# Minibinder mutations against AP complex subunit sigma

The target is AP complex subunit sigma.

Target sequence: MMHFMLLFSRQGKLRLQKWYVAHPDKVKKKITRELITTILARKPKMCSFLEWKELKVVYKRYASLYFCCAIEQNDNELLTLEIIHRYVELLDKYFGSVCELDIIFNFEKAYFILDELLLGGGNTGDY

Starting binder: PPPTRADFTEAEVAAIKARVKDREQAEAVRRYYYGLMAEGGHPPDPEFDRALDLLDIVLDERERQ

Computed backbone of the complex, before any changes:
């Protein structure tokens, strides 16, 4: 099961967050800050996978954005990386060479595309 | 003092014009990202603030035409 998806800039600014496991807002903030700091401290050549707490984290940079997913230990990290690649492909098709401003000014569409990719259905009540 | 159109490059203006729709979008973007900043304790984001200022300038110009 995927626990969350985060999009953040190279400067560590959160651009999009989707949580599939319930947490208090303070816990989400702590997870987000710690994970972003950890990923940005890694060297560019390091692999797209890391062990983080009880989770596996899959991340990849595309242009100025980092895409980051947390999954359970029994989930397939290679399939998760393919989901990230697919999400970027869909964003590129919609926006035409997607960049950070596209996500910022069209965050609702970015959420909609993510939900269609992962859940096969509409978004009920987000935004 | 509030920024004016002269404070922005043509490249910046073109990037915003290509992406802006209307006042409703501008309000939703502002509400969403200031919500993220308040919830997360994120540091100030002057590039984001600059982009929002230019977005307002572009919309003001369209409404005058």
């Amino acid at each position: 099961m995927m626990h969350f998806m985060l999009l953040f800039s190279r400067q560590g600014k959160l651009r999009l967050q989707k949580w599939y496991v319930a947490h208090p807002d303070k816990v989400k903030k702590k997870i987000t800050r710690e994970l972003i700091t950890t990923i940005l401290a890694r060297k560019p050549k390091m692999c797209s996978f890391l062990e983080w707490k009880e989770l596996k984290v899959v991340y990849k940079r595309y242009a100025s954005l980092y895409f980051c997913c947390a999954i359970e230990q029994n989930d397939n990290e290679l399939l998760t990386l393919e989901i990230i690649h697919r999400y970027v492909e869909l964003l590129d098709k919609y926006f035409g060479s997607v960049c950070e401003l596209d996500i910022i000014f069209n965050f609702e569409k970015a959420y909609f595309i993510l939900d269609e990719l992962l859940l096969g259905g509409g978004n009920t009540g987000d935004y | 003092p509030p920024p004016t159109r002269a404070d922005f490059t043509e490249a910046e203006v073109a990037a915003i014009k290509a992406r802006v729709k209307d006042r409703e979008q501008a309000e939703a973007v502002r509400r969403y990202y200031y919500g993220l900043m308040a919830e997360g304790g994120h540091p100030p984001d002057p590039e984001f603030d600059r982009a929002l200022d230019l977005l307002d300038i572009v919309l003001d110009e369209r409404e005058r035409q």

Every structure and binding outcome described here is predicted by computer, not measured.

## Round 1

Q: The starting binder is the first template, or running best. What does Y32K, in its helix 2, do?

A: It causes a large predicted loss and is discarded. Y32 rests against target F107 and Y111 and hydrogen-bonds to Y111 and the R15 backbone. With lysine, the binder cannot be placed reliably, suggesting that this aromatic patch needs a ring.

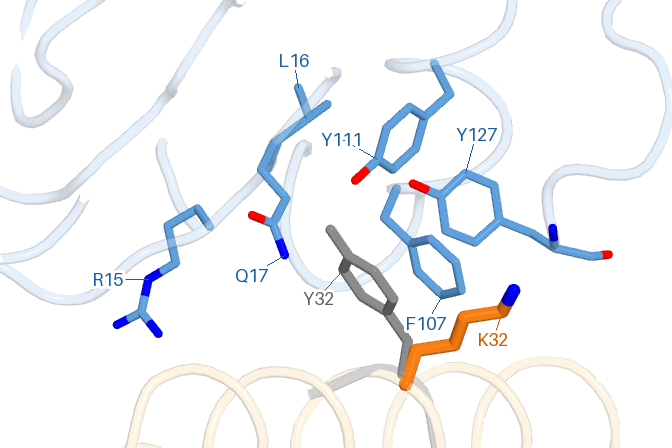
Y32K overlaid on the earlier pose, with the old side chain gray, the new one orange, and target residues including R15, F107 and Y111 blue. Throughout, dashed lines are the polar contacts of just the one model drawn; only those that persist from model to model count as bonds in the text.

## Round 2

Q: What happens with Y32H and Y33F in helix 2, plus L52M in helix 3?

A: A predicted gain makes this the template. Both rings give up their hydrogen bonds but keep their packing, and F33 adds target F107. Binder M52 now reaches target F105, and binder H42 meets target L14. This round alone cannot divide the credit.

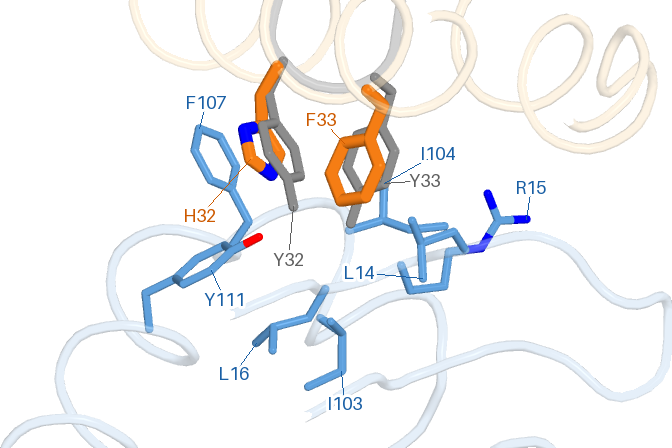
Y32H and Y33F near target R15, I104, F107 and Y111.

## Round 3

Q: How do A15G, G40E and F48V, one per helix, fare together?

A: The predicted loss is large, so the template stays. Positions 15 and 40 lose faint contacts, and V48 only grazes target I104, where F48 packs. Binder H42 and M52 also lose their packing. Thinner hydrophobic cover may contribute, but no mutation is isolated.

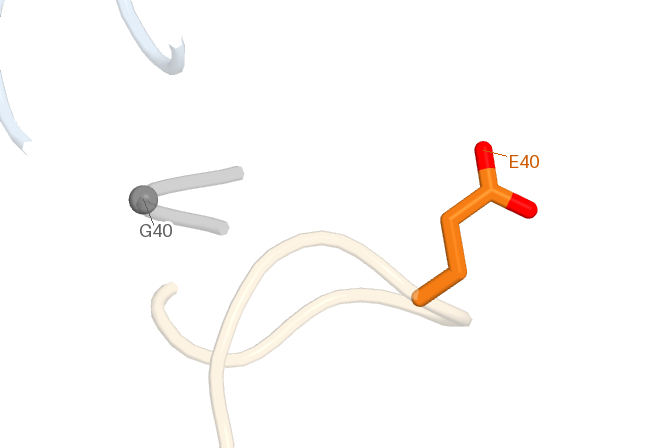
G40E, with the old binder overlaid on the new pose and no target residue near enough to draw.

## Round 4

Q: What follows from K21E, a charge reversal in a binder loop?

A: Predicted binding is essentially unchanged, as is the template. K21 only brushes target N106 and E21 has no lasting contact, so charge here seems unimportant.

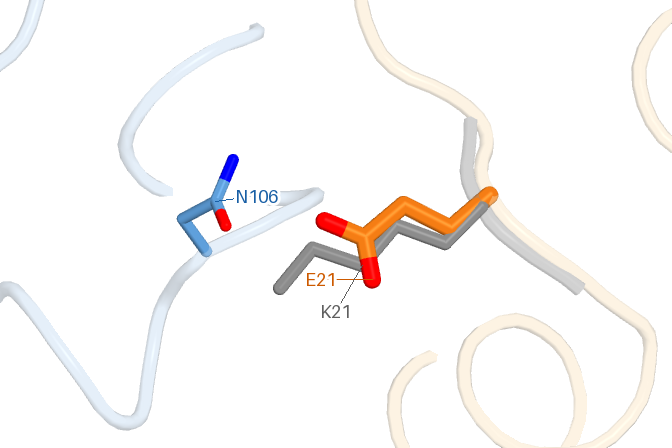
K21E beside target N106.

## Round 5

Q: What does Q25I do in helix 2?

A: It brings a large predicted loss and is dropped. Glutamine hydrogen-bonds to the backbone of target F105. Isoleucine's side chain cannot, and new packing of binder V20 against that residue apparently fails to compensate.

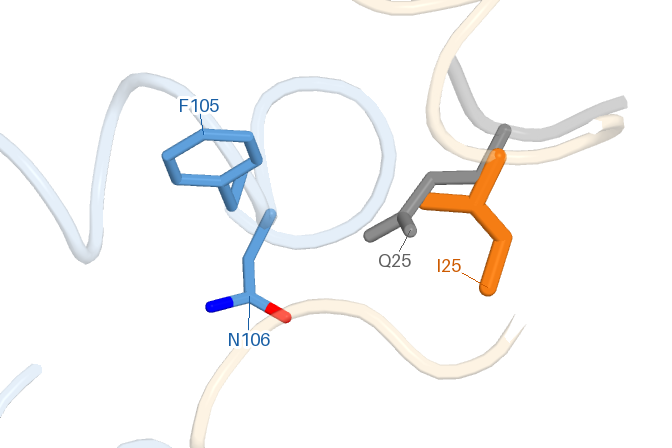
Q25I beside target F105 and N106.

## Round 6

Q: What about A15V in helix 1, K21L in the loop and L36I in helix 2?

A: The trio gives a predicted loss and is set aside. V15 still skims target L101, while L21 loses touch with target N106. L36 packs against target L14, R15 and Q17, but I36 keeps only L14. Packing by binder H42 and M52 disappears too. Isoleucine's branch near the backbone may suit this helix poorly, though its effect is not separable.

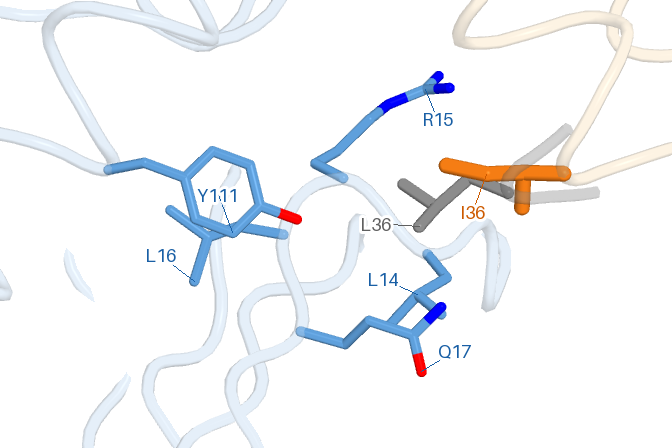
L36I near target L14, R15 and Q17.

## Round 7

Q: How does the binder respond to H32I in helix 2?

A: A large predicted loss keeps H32 in place. Histidine lies against target F107 and Y111, whereas isoleucine yields no dependable binding pose. Hydrophobicity alone seems a poor substitute for a flat ring.

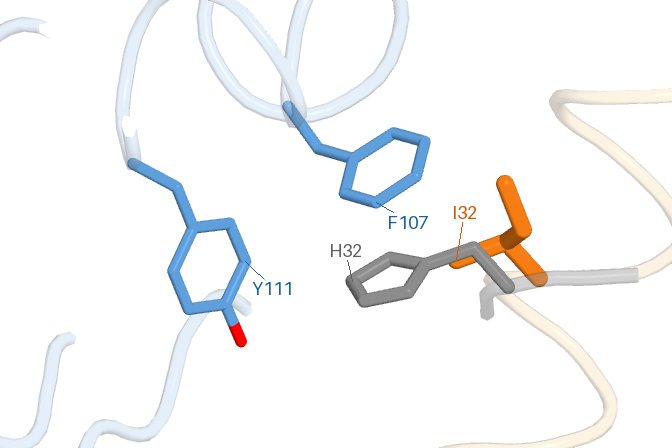
H32I beside target F107 and Y111.

## Round 8

Q: What comes of L36M in helix 2?

A: This is a predicted gain, and it enters the template. Methionine keeps target L14 but loses R15 and Q17. Elsewhere, binder I16 picks up target L101 and binder H42 leaves target L14. A flexible, unbranched chain may fit more comfortably, but the contacts offer no clear explanation.

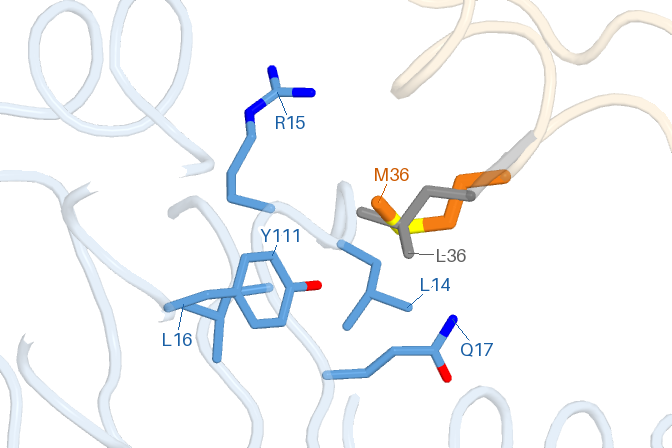
L36M near target L14, R15 and Q17.

## Round 9

Q: What do I16N, F33Q and M52L, spread over the three helices, do?

A: They produce a large predicted loss and are rejected. In the template, these positions together cover target L101, I104, F105, F107 and R15. The variant has no trustworthy pose. Two polar amides plausibly suit this mostly oily surface badly, although any of the three mutations could contribute.

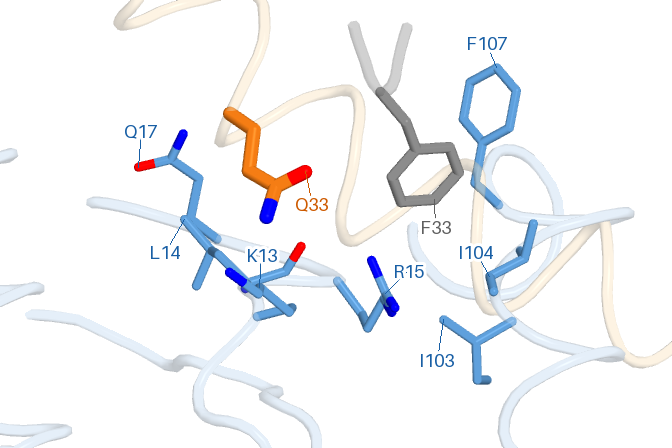
F33Q overlaid on the earlier pose, near target R15, I104 and F107.

## Round 10

Q: What is the effect of E47S in helix 3?

A: The prediction holds level, and E47 stays. Serine removes a negative charge near target E100 and lightly touches target R15, so any repulsion there appears to cost little.

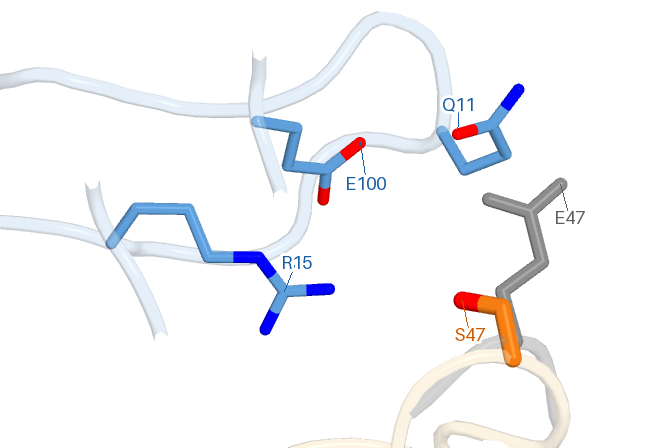
E47S near target Q11, R15 and E100.

## Round 11

Q: How does R19L in helix 1 turn out?

A: A predicted loss follows, and R19 remains. Leucine preserves packing against target L101, D102 and F105 but cannot form arginine's salt bridge to D102. Binder I16 also loses target L101. The missing charge pair is the likely cause.

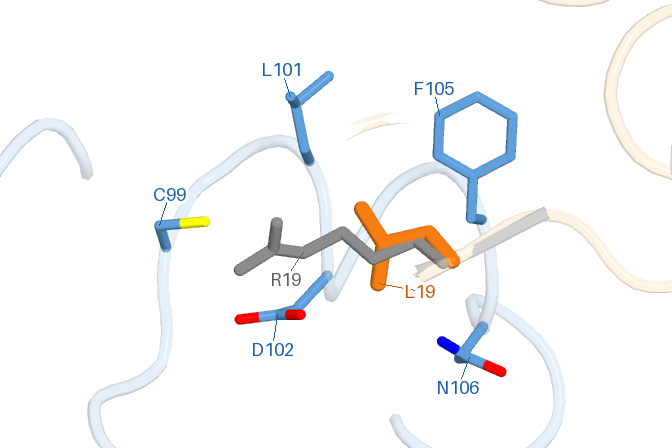
R19L near target L101, D102 and F105.

## Round 12

Q: What happens with G40N in helix 2?

A: The mutation earns a predicted gain and joins the template. Glycine grazes only target K29, while asparagine also brushes target L14, Q17, K28 and T32. Binder M36 gains packing against target R15, and binder E39 eases away from the like-charged target D25. These small adjustments may add up.

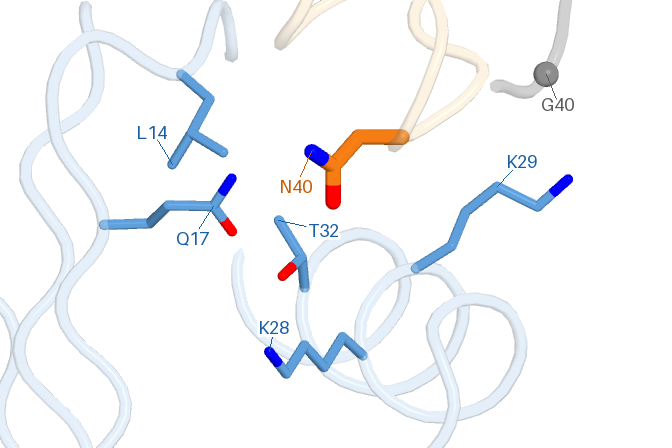
G40N, with the old binder overlaid on the new pose, near target L14, Q17, K28, K29 and T32.

## Round 13

Q: What does H32Y, restoring the starting residue, do?

A: The result is a large predicted loss, so histidine stays. Tyrosine packs against the same target F107 and Y111 and even adds a hydrogen bond to Y111. The contacts do not explain this outcome; perhaps the smaller ring seats better.

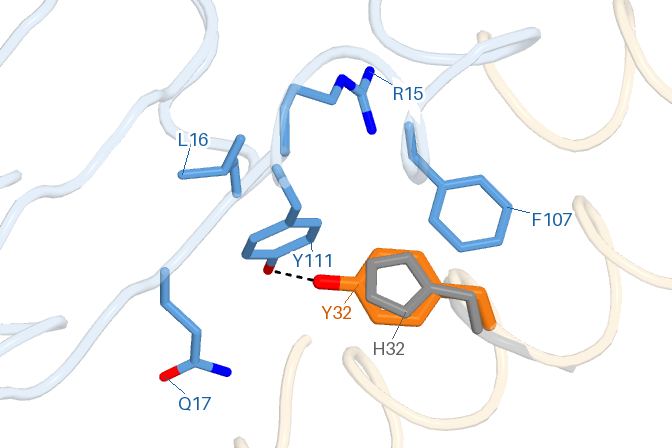
H32Y near target R15, F107 and Y111.

## Round 14

Q: How does the loop mutation H42A fare?

A: It is neutral in the prediction and is not carried forward. In this template H42 again leans on target L14, whereas alanine merely skims target R33. That packing seems dispensable.

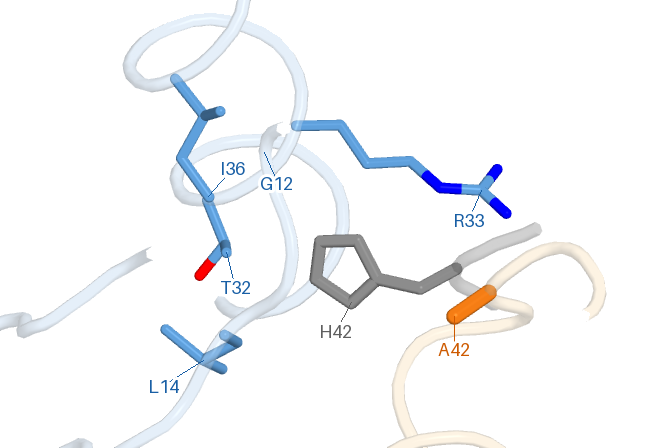
H42A near target L14 and R33.

## Round 15

Q: What follows from F33Y, another return to a starting residue?

A: It gives a predicted loss, leaving F33 in the template. Both rings pack against target R15, I104 and F107, and tyrosine adds hydrogen bonds to the backbones of target R15 and I103. These may not repay the cost of stripping water from its hydroxyl.

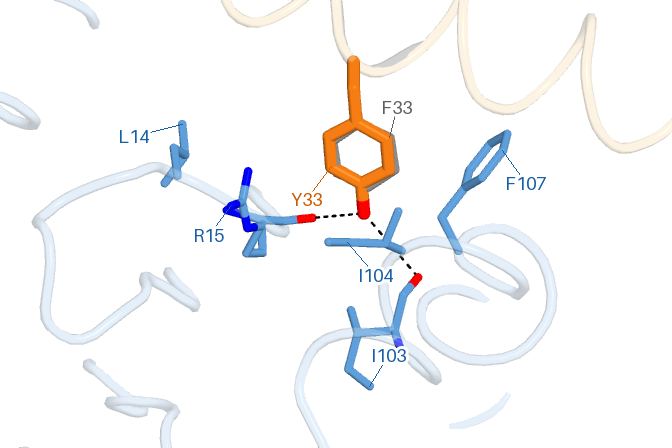
F33Y near target R15, I103, I104 and F107.

## Round 16

Q: What does L55A do in helix 3?

A: It delivers a predicted gain and becomes the template. Both side chains contact target F105, so the partner alone explains nothing. The smaller one may let the helix settle with less crowding.

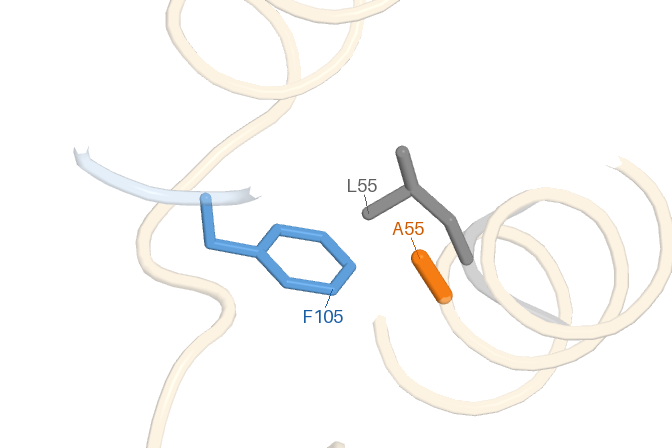
L55A beside target F105.

## Round 17

Q: What comes of N40T in helix 2?

A: Predicted binding is about the same, and N40 is retained. Threonine keeps light contact with target L14 and K29 but not T32, and binder E47 leaves target Q11 and E100. Either small polar residue seems acceptable.

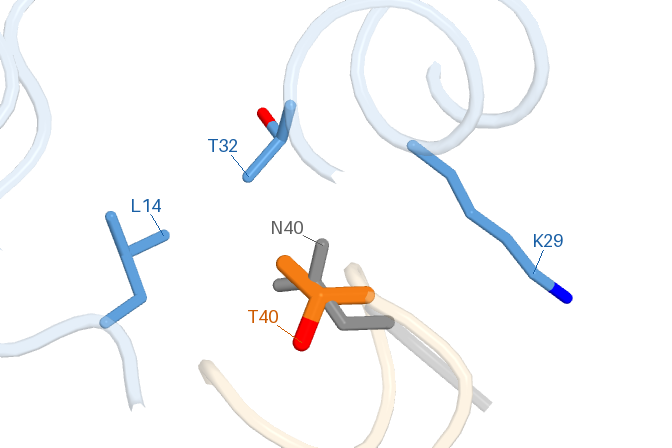
N40T near target L14, K29 and T32.

## The best design

The round 16 template ranks highest, a large predicted gain over the start, with a confidently modelled interface. It carries Y32H, Y33F, L36M, G40N, L52M and L55A.

Final sequence: PPPTRADFTEAEVAAIKARVKDREQAEAVRRHFYGMMAENGHPPDPEFDRAMDLADIVLDERERQ

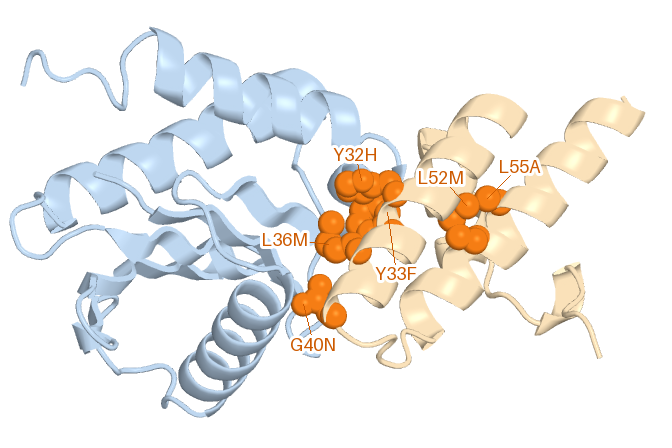
The final complex, with the target pale blue, the binder pale orange and side chains that differ from the start as orange spheres.

## What this target wants

The predictions favor hydrophobic cover over target L101, I104, F105 and F107, supplied by binder I16, V20, V29, F33, F48, M52 and A55. Fit appears to matter more than bulk or extra hydrogen bonds. Single mutations favor histidine at binder position 32, phenylalanine over tyrosine at 33, and methionine at 36 and alanine at 55 over leucine.

They also favor two polar anchors, binder R19 pairing with target D102 and binder Q25 bonding to the backbone of target F105, along with a small polar residue at 40. Binder positions 21, 42 and 47 tolerate the single mutations tried.

The predictions argue against aliphatic replacements for either anchor and against lysine, isoleucine or tyrosine at 32. Shrinking binder F48 or making I16 and F33 polar also looks unfavorable, though that evidence comes only from combined mutations.